# Side-chain swaps in a minibinder for RNA polymerase subunit omega

The target is DNA-directed RNA polymerase subunit omega: MLNPPLNQLTSQIKSKYLIATTAAKRAREIDEQPETELLSEYHSFKPVGRALEEIADGKIRPVISSDYYGKE

The starting binder is: MSKKRLIELEDAQADLARAFDDALATGSRLAIDRAKRRAARAMKIAGEYEGSSVARMYFSLAEEQRRQILRIERRRNS

Predicted structure:
């Protein structure tokens, strides 16, 4: 079974910084409300790993909040 | 890679993410220092599992977060 490699993640979100921040935010949502999980099966055992799987599968859009507006 | 090692990587990244959020939110020296330690720990753990694409992925994310922690620190010190 495959865990998401970096190139699969960057194919969805080009910025490694955005991947990390998006995964962290999504992990908190999963931790608070596990019923919001988007995949039927996961390889990861923790919310942050599950969030990364959702990103790699293209289910999660990057964080585009007022706290971040992308790289220059 | 074993289940135990994957959980170790996941835990290290989760700790780093929380510490990074604290450093961003507060800008405090304590939060920045904690975030640096968590990034170093995440990179060390990931580096022990060289040859795994998952470990390389976590290393790269932690490396990028460490760079951003150092940017926060520079702004605080200027």
């Amino acid at each position: 079974m495959l865990n998401p490699p970096l190139n699969q993640l960057t194919s969805q979100i080009k910025s490694k910084y955005l991947i990390a921040t998006t995964a962290a935010k999504r992990a908190r949502e999963i931790d608070e409300q596990p019923e919001t999980e988007l995949l039927s099966e996961y390889h990861s055992f923790k919310p942050v790993g599950r969030a990364l799987e959702e990103i790699a599968d293209g289910k999660i859009r990057p964080v585009i909040s007022s706290d971040y507006y992308g790289k220059e | 890679m074993s289940k135990k090692r994957l959980i170790e990587l996941e835990d290290a990244q989760a700790d780093l993410a929380r510490a990074f959020d604290d450093a961003l939110a507060t800008g405090s020296r304590l939060a920045i220092d904690r975030a640096k330690r968590r990034a170093a720990r995440a990179m060390k753990i990931a580096g022990e599992y060289e040859g795994s694409s998952v470990a390389r992925m976590y290393f790269s994310l932690a490396e990028e977060q460490r760079r951003q922690i150092l940017r926060i620190e520079r702004r605080r010190n200027s």

All structures and binding effects here, however plausible, are computed predictions rather than measurements.

## The binder's first and third helices

What do I7→H, E10→K and L61→F do together? Binder I7 touches target F45 and K46, E10 hydrogen-bonds to the target's S44–K46 loop, and L61 meets target K16, I19 and L52.

Prediction: They are predicted to weaken binding greatly, and no reliable placement emerges. Reversing the charge at position 10 may disrupt the loop contacts, but no swap is isolated.

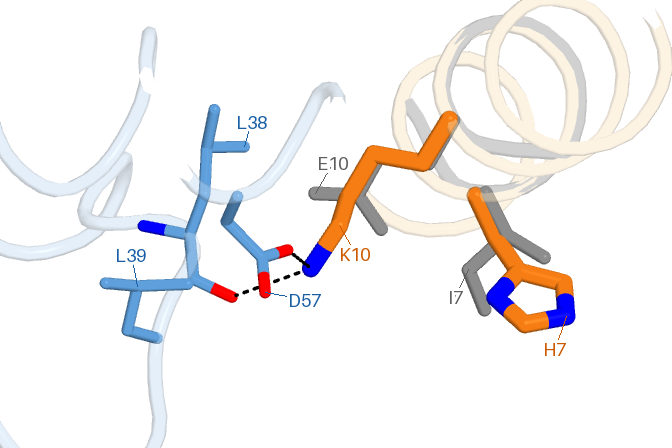
E10→K and I7→H near target L38, L39 and D57, with the old binder overlaid on the new pose, old side chains gray, new ones orange and target residues blue. Dashes in these pictures mark polar contacts in a single prediction; only those that persist from model to model count as bonds in the text.

What about E10→R, M57→Y and E64→D? Besides binder E10's loop contacts, M57 rests on target L6, L9 and L52, and E64 on target K16 and Y17.

Prediction: A large predicted loss follows, with the pose uncertain. A positive charge at position 10 is again a suspect, as is crowding among the target's leucines.

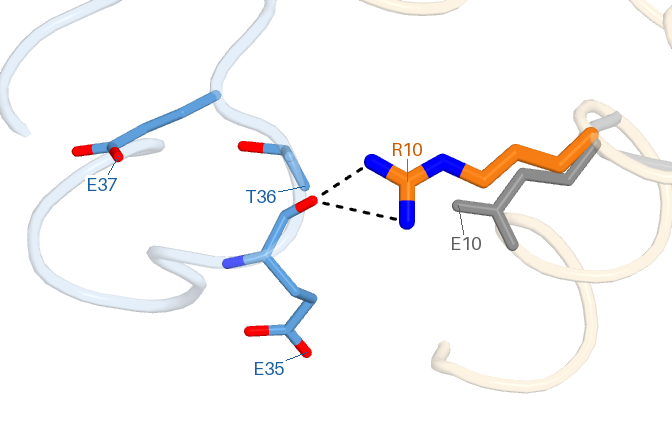
E10→R near target E35, T36 and E37, with the old binder overlaid on the new pose.

How does F20→L fare, where the binder's ring lies against target Y17?

Prediction: Binding is predicted to weaken, and the candidate has no dependable pose. Leucine may cover less surface than the ring.

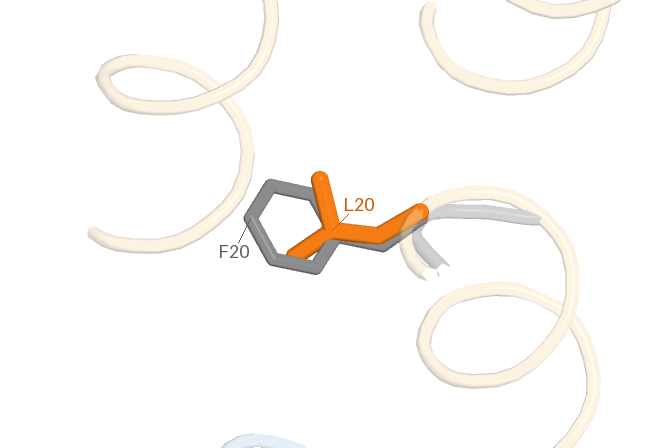
F20→L in an overlay of old binder and new pose, with no target residue close enough to draw.

What follows from F20→T, E64→I and Q65→E? Binder F20 touches target Y17, E64 touches target K16 and Y17, and Q65 meets target A20.

Prediction: The result is a predicted loss without a clear placement. All three alter one patch, so their effects cannot be separated.

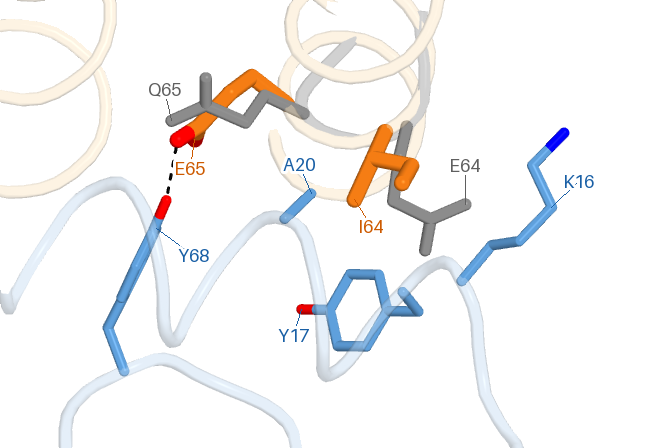
E64→I and Q65→E near target K16, Y17, A20 and Y68, with the old binder overlaid on the new pose.

## Around target V48

What happens with Q13→A, where the binder's glutamine only grazes target V48?

Prediction: This swap is predicted to weaken binding and leaves the pose unresolved. So faint a contact does not explain the result.

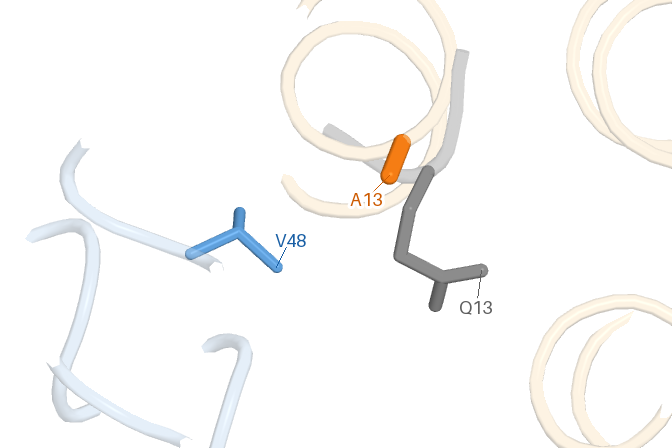
Q13→A beside target V48.

And A14→E, S53→F and V54→T? Binder A14 brushes target V48, S53 has no lasting contact, and V54 touches target N3.

Prediction: Together they give a predicted loss. Without a trustworthy pose, the cause remains open.

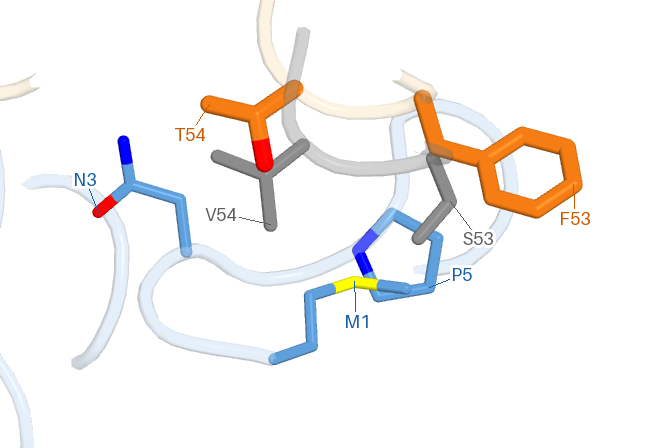
V54→T and S53→F near target M1, N3 and P5.

What does A14→N do alone, replacing that light touch on target V48?

Prediction: It is predicted to strengthen binding greatly, and this candidate replaces the start as the running best. Binder N14 sits against target P47 and V48 and hydrogen-bonds to the latter's backbone, suggesting that its amide supplies an anchor alanine cannot.

The pose also shifts. Binder A17 reaches target A24, while binder R18 forms a salt bridge with target D31 and bonds through its own backbone to target R28. Binder K3 and L6 leave target F45, and binder E10 loses its bond to the target's K46 backbone.

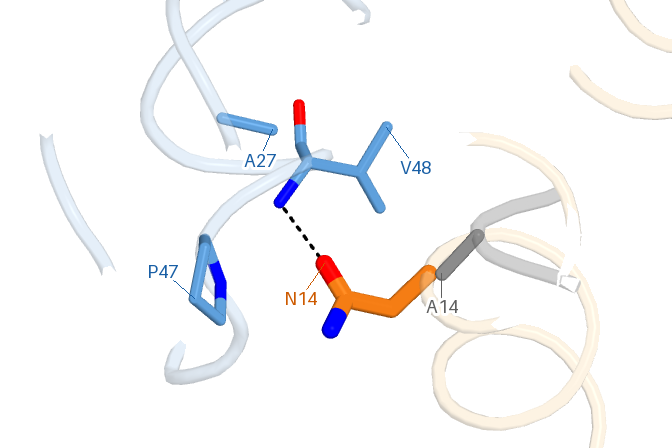
A14→N among target A27, P47 and V48.

## Around target Y17, R28 and K46

With N14 carried forward, what does Q68→L do? Binder Q68 touches target Y17 and hydrogen-bonds to its backbone.

Prediction: The predicted loss is large, and the placement becomes doubtful. Leucine's side chain cannot form that bond, a likely cause.

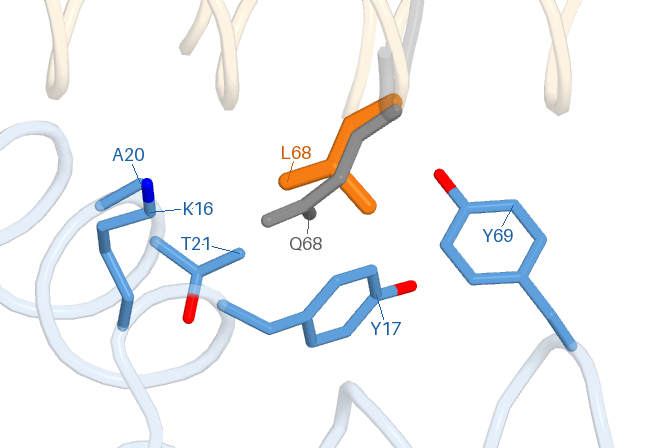
Q68→L near target K16, Y17, A20 and T21.

How do N14→W, D21→E and Q65→R fare? Binder N14 holds target P47 and V48, D21 has a salt bridge to target R28 and a hydrogen bond to target Y68, and Q65 touches target A20.

Prediction: Binding is predicted to weaken sharply, with no settled pose. Tryptophan may be too bulky for asparagine's site, though the other swaps could contribute.

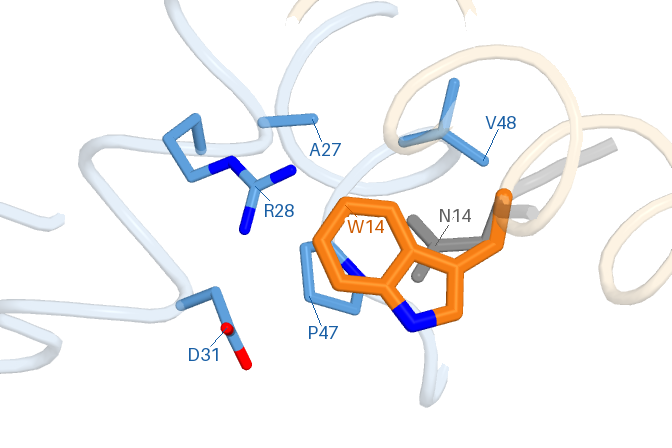
N14→W near target R28, D31, P47 and V48.

What about D11→Y, where the binder's aspartate forms a salt bridge with target K46?

Prediction: It brings a large predicted loss and an unreliable pose. Neutral tyrosine cannot replace the charge pair, which probably helps position the helix.

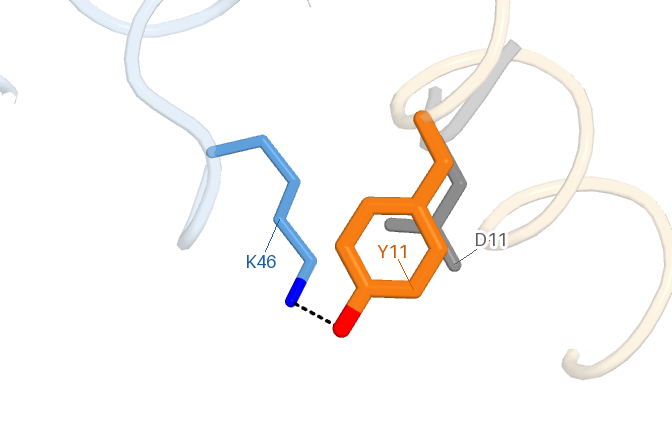
D11→Y beside target K46.

What comes of Q13→A, R18→L and R71→E? Binder Q13 now rests on target V48, and R71 grazes target Y17. Binder R18 pairs with target D31 but lies near the like-charged target R28.

Prediction: A large predicted gain makes this the running best, with all three swaps kept. Binder L18 lies against target R28 and D31, retaining the backbone bond, while A13 only brushes target V48 and binder E71 has no steady partner. Binder N14 gains target K46, binder D21 gains target A24, and binder R67 no longer sits close to target K16.

Less repulsion between positive charges plausibly helps, though no swap earns sole credit. Q13→A, a predicted loss alone in the starting binder, may simply be tolerated here.

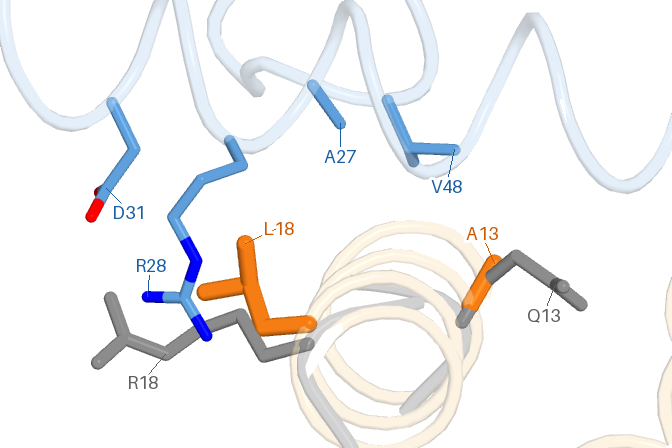
R18→L and Q13→A near target A27, R28, D31 and V48.

## The target's N-terminal stretch and K16–D31 helix

What does L6→F change, at a binder position without a lasting target contact?

Prediction: Predicted binding is about unchanged, so the running best stays. The ring reaches target N3, but this peripheral contact apparently adds little.

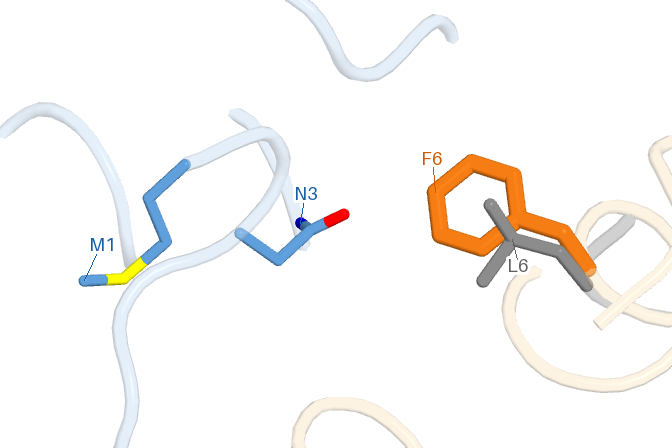
L6→F near target M1 and N3.

And D11→W, Y58→L and L61→F? Binder D11 pairs with target K46, Y58 hydrogen-bonds to target N3 and touches target L52, and L61 meets target A20 and L52.

Prediction: They are predicted to weaken binding greatly, leaving no credible placement. Losing the salt bridge might suffice, judging by D11→Y.

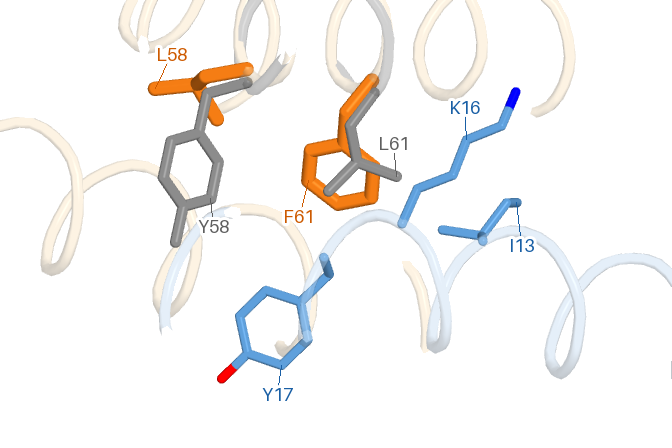
L61→F and Y58→L near target I13, K16 and Y17, with the old binder overlaid on the new pose.

How does D21→N fare? Binder D21 touches target A24 and forms a salt bridge with target R28.

Prediction: The outcome is a predicted loss. Asparagine touches both residues and bonds to the target's A24 backbone, but the salt bridge goes, and binder L18 loses target R28 and D31. Since the shape is similar, the charge seems to matter.

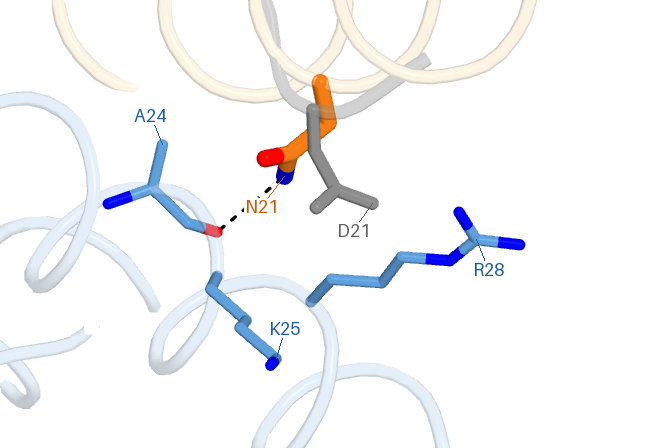
D21→N beside target A24, K25 and R28.

What happens with E64→K, where the binder's glutamate lies against target K16, Y17 and A20?

Prediction: Binding is predicted to weaken. Lysine keeps target K16 and Y17, and binder R67 bonds to the latter, but binder F20, Y58 and L61 lose packing against target A20, N3 and L52, respectively. A positive charge beside target K16 may nudge the helices out of place.

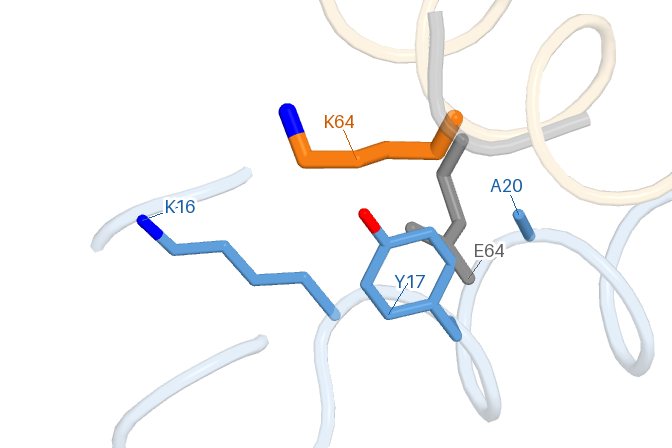
E64→K beside target K16, Y17 and A20.

What do G27→Y, Y58→Q and S60→E do? Binder G27, in a loop, has no steady contact, Y58 meets target N3 and L52, and S60 skims target L6.

Prediction: The candidate shows a large predicted loss. Binder Y27 finds no partner, E60 gains a salt bridge to target K16, and Q58 still bonds to target N3. However, binder Q58 and M57 both lack contact with target L52, and binder E10 loses its bond to target N3. Lost hydrophobic packing may outweigh the new charge pair.

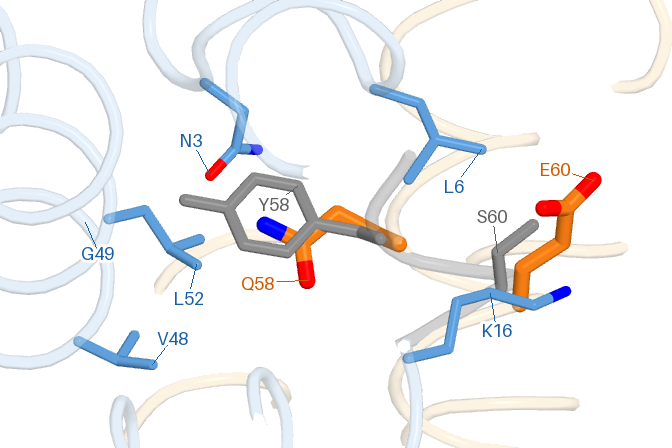
Y58→Q and S60→E near target N3, L6, K16 and L52.

What about L18→R, D21→N and L24→K? Binder L18 touches target R28 and D31, D21 holds target A24 and R28, and L24 meets target T21 and Y68.

Prediction: These are predicted to weaken binding sharply. None of the new residues holds target R28, although binder N21 bonds to the target's A24 backbone. Binder R18 and K24 make only glancing contacts, and packing shifts from target A20 and L52 toward target S44 and F45. The loss exceeds that of D21→N alone, suggesting that replacing the leucines with positive charges adds to it.

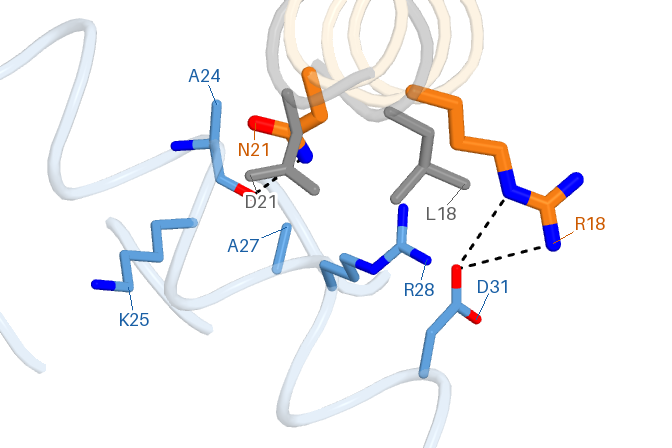
D21→N and L18→R near target A24, K25, R28 and D31.

What does Q68→M do, given the binder glutamine's hydrogen bond to the target's Y17 backbone?

Prediction: A predicted loss results. Methionine touches target Y17 and T21 without that bond, while binder L18 and D21 lose packing around target A24, R28 and D31. As with leucine, nonpolar contact seems a poor substitute for the amide.

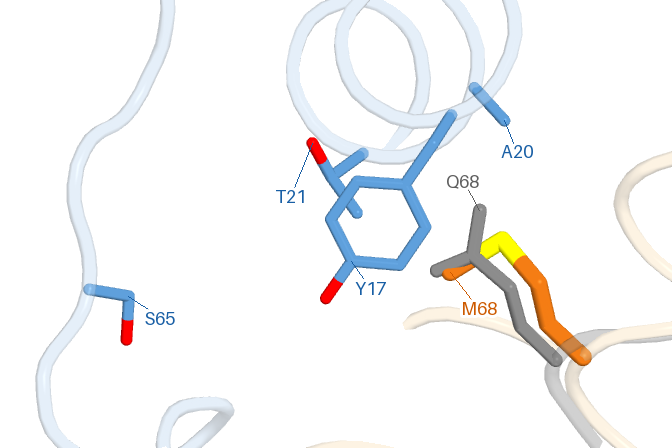
Q68→M near target Y17, A20, T21 and S65.

How do K3→F, D21→I and V54→Y fare? Binder K3 has no lasting contact, D21 touches target A24 and pairs with target R28, and V54 meets target N3.

Prediction: They are predicted to weaken binding. Binder F3 reaches target F45, I21 touches target A24, K25 and R28, and Y54 keeps target N3. The salt bridge disappears, as do hydrogen bonds from binder E10 to target N3 and binder L18 to target R28. The missing charge is a likely contributor, as with D21→N.

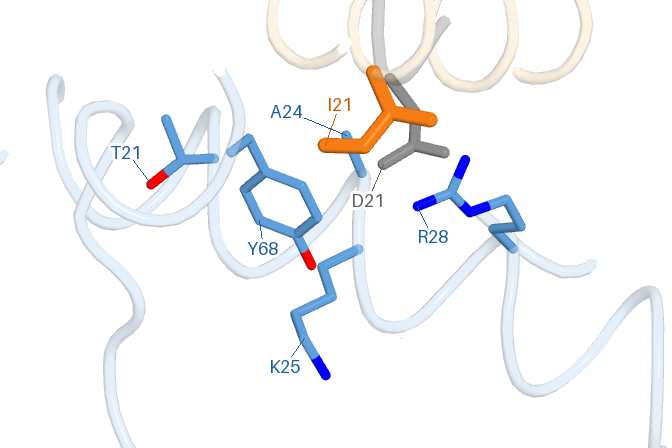
D21→I near target T21, A24, K25 and R28.

## The whole interface

The best design overall carries Q13→A, A14→N, R18→L and R71→E, a large predicted gain over the start: MSKKRLIELEDAANDLALAFDDALATGSRLAIDRAKRRAARAMKIAGEYEGSSVARMYFSLAEEQRRQILEIERRRNS

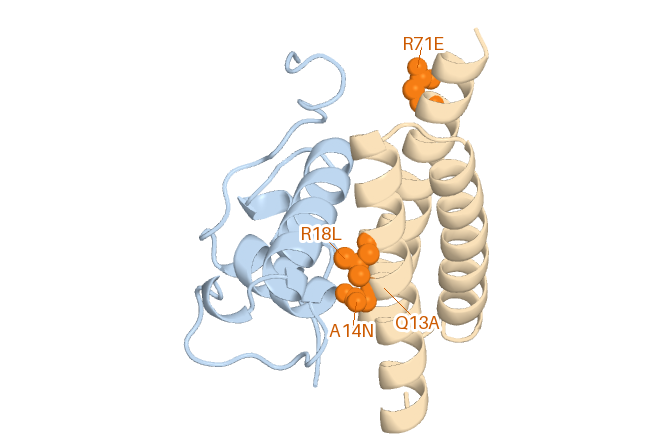
The final complex, with the target pale blue, the binder pale orange and side chains that differ from the start as orange spheres.

On the binder's first helix, the predictions favor asparagine at 14 for the target's V48 backbone, and aspartates at 11 and 21 for target K46 and R28. They also favor phenylalanine at 20, which ends up against target A20, T21 and A24. On the third helix, they favor glutamate at 64 beside target K16 and glutamine at 68 for the target's Y17 backbone.

Combined swaps give less direct support to binder E10 near target S44, L18 against target R28 and D31, L24 against target T21, and hydrophobic M57, Y58 and L61 on the binder around target L52.

The predictions disfavor positive charges facing target K16, R28 or the K46 loop, and large rings at binder positions 11 and 14. They also argue against giving up the salt bridges or backbone hydrogen bonds at binder positions 11, 14, 21 and 68 for extra nonpolar contact.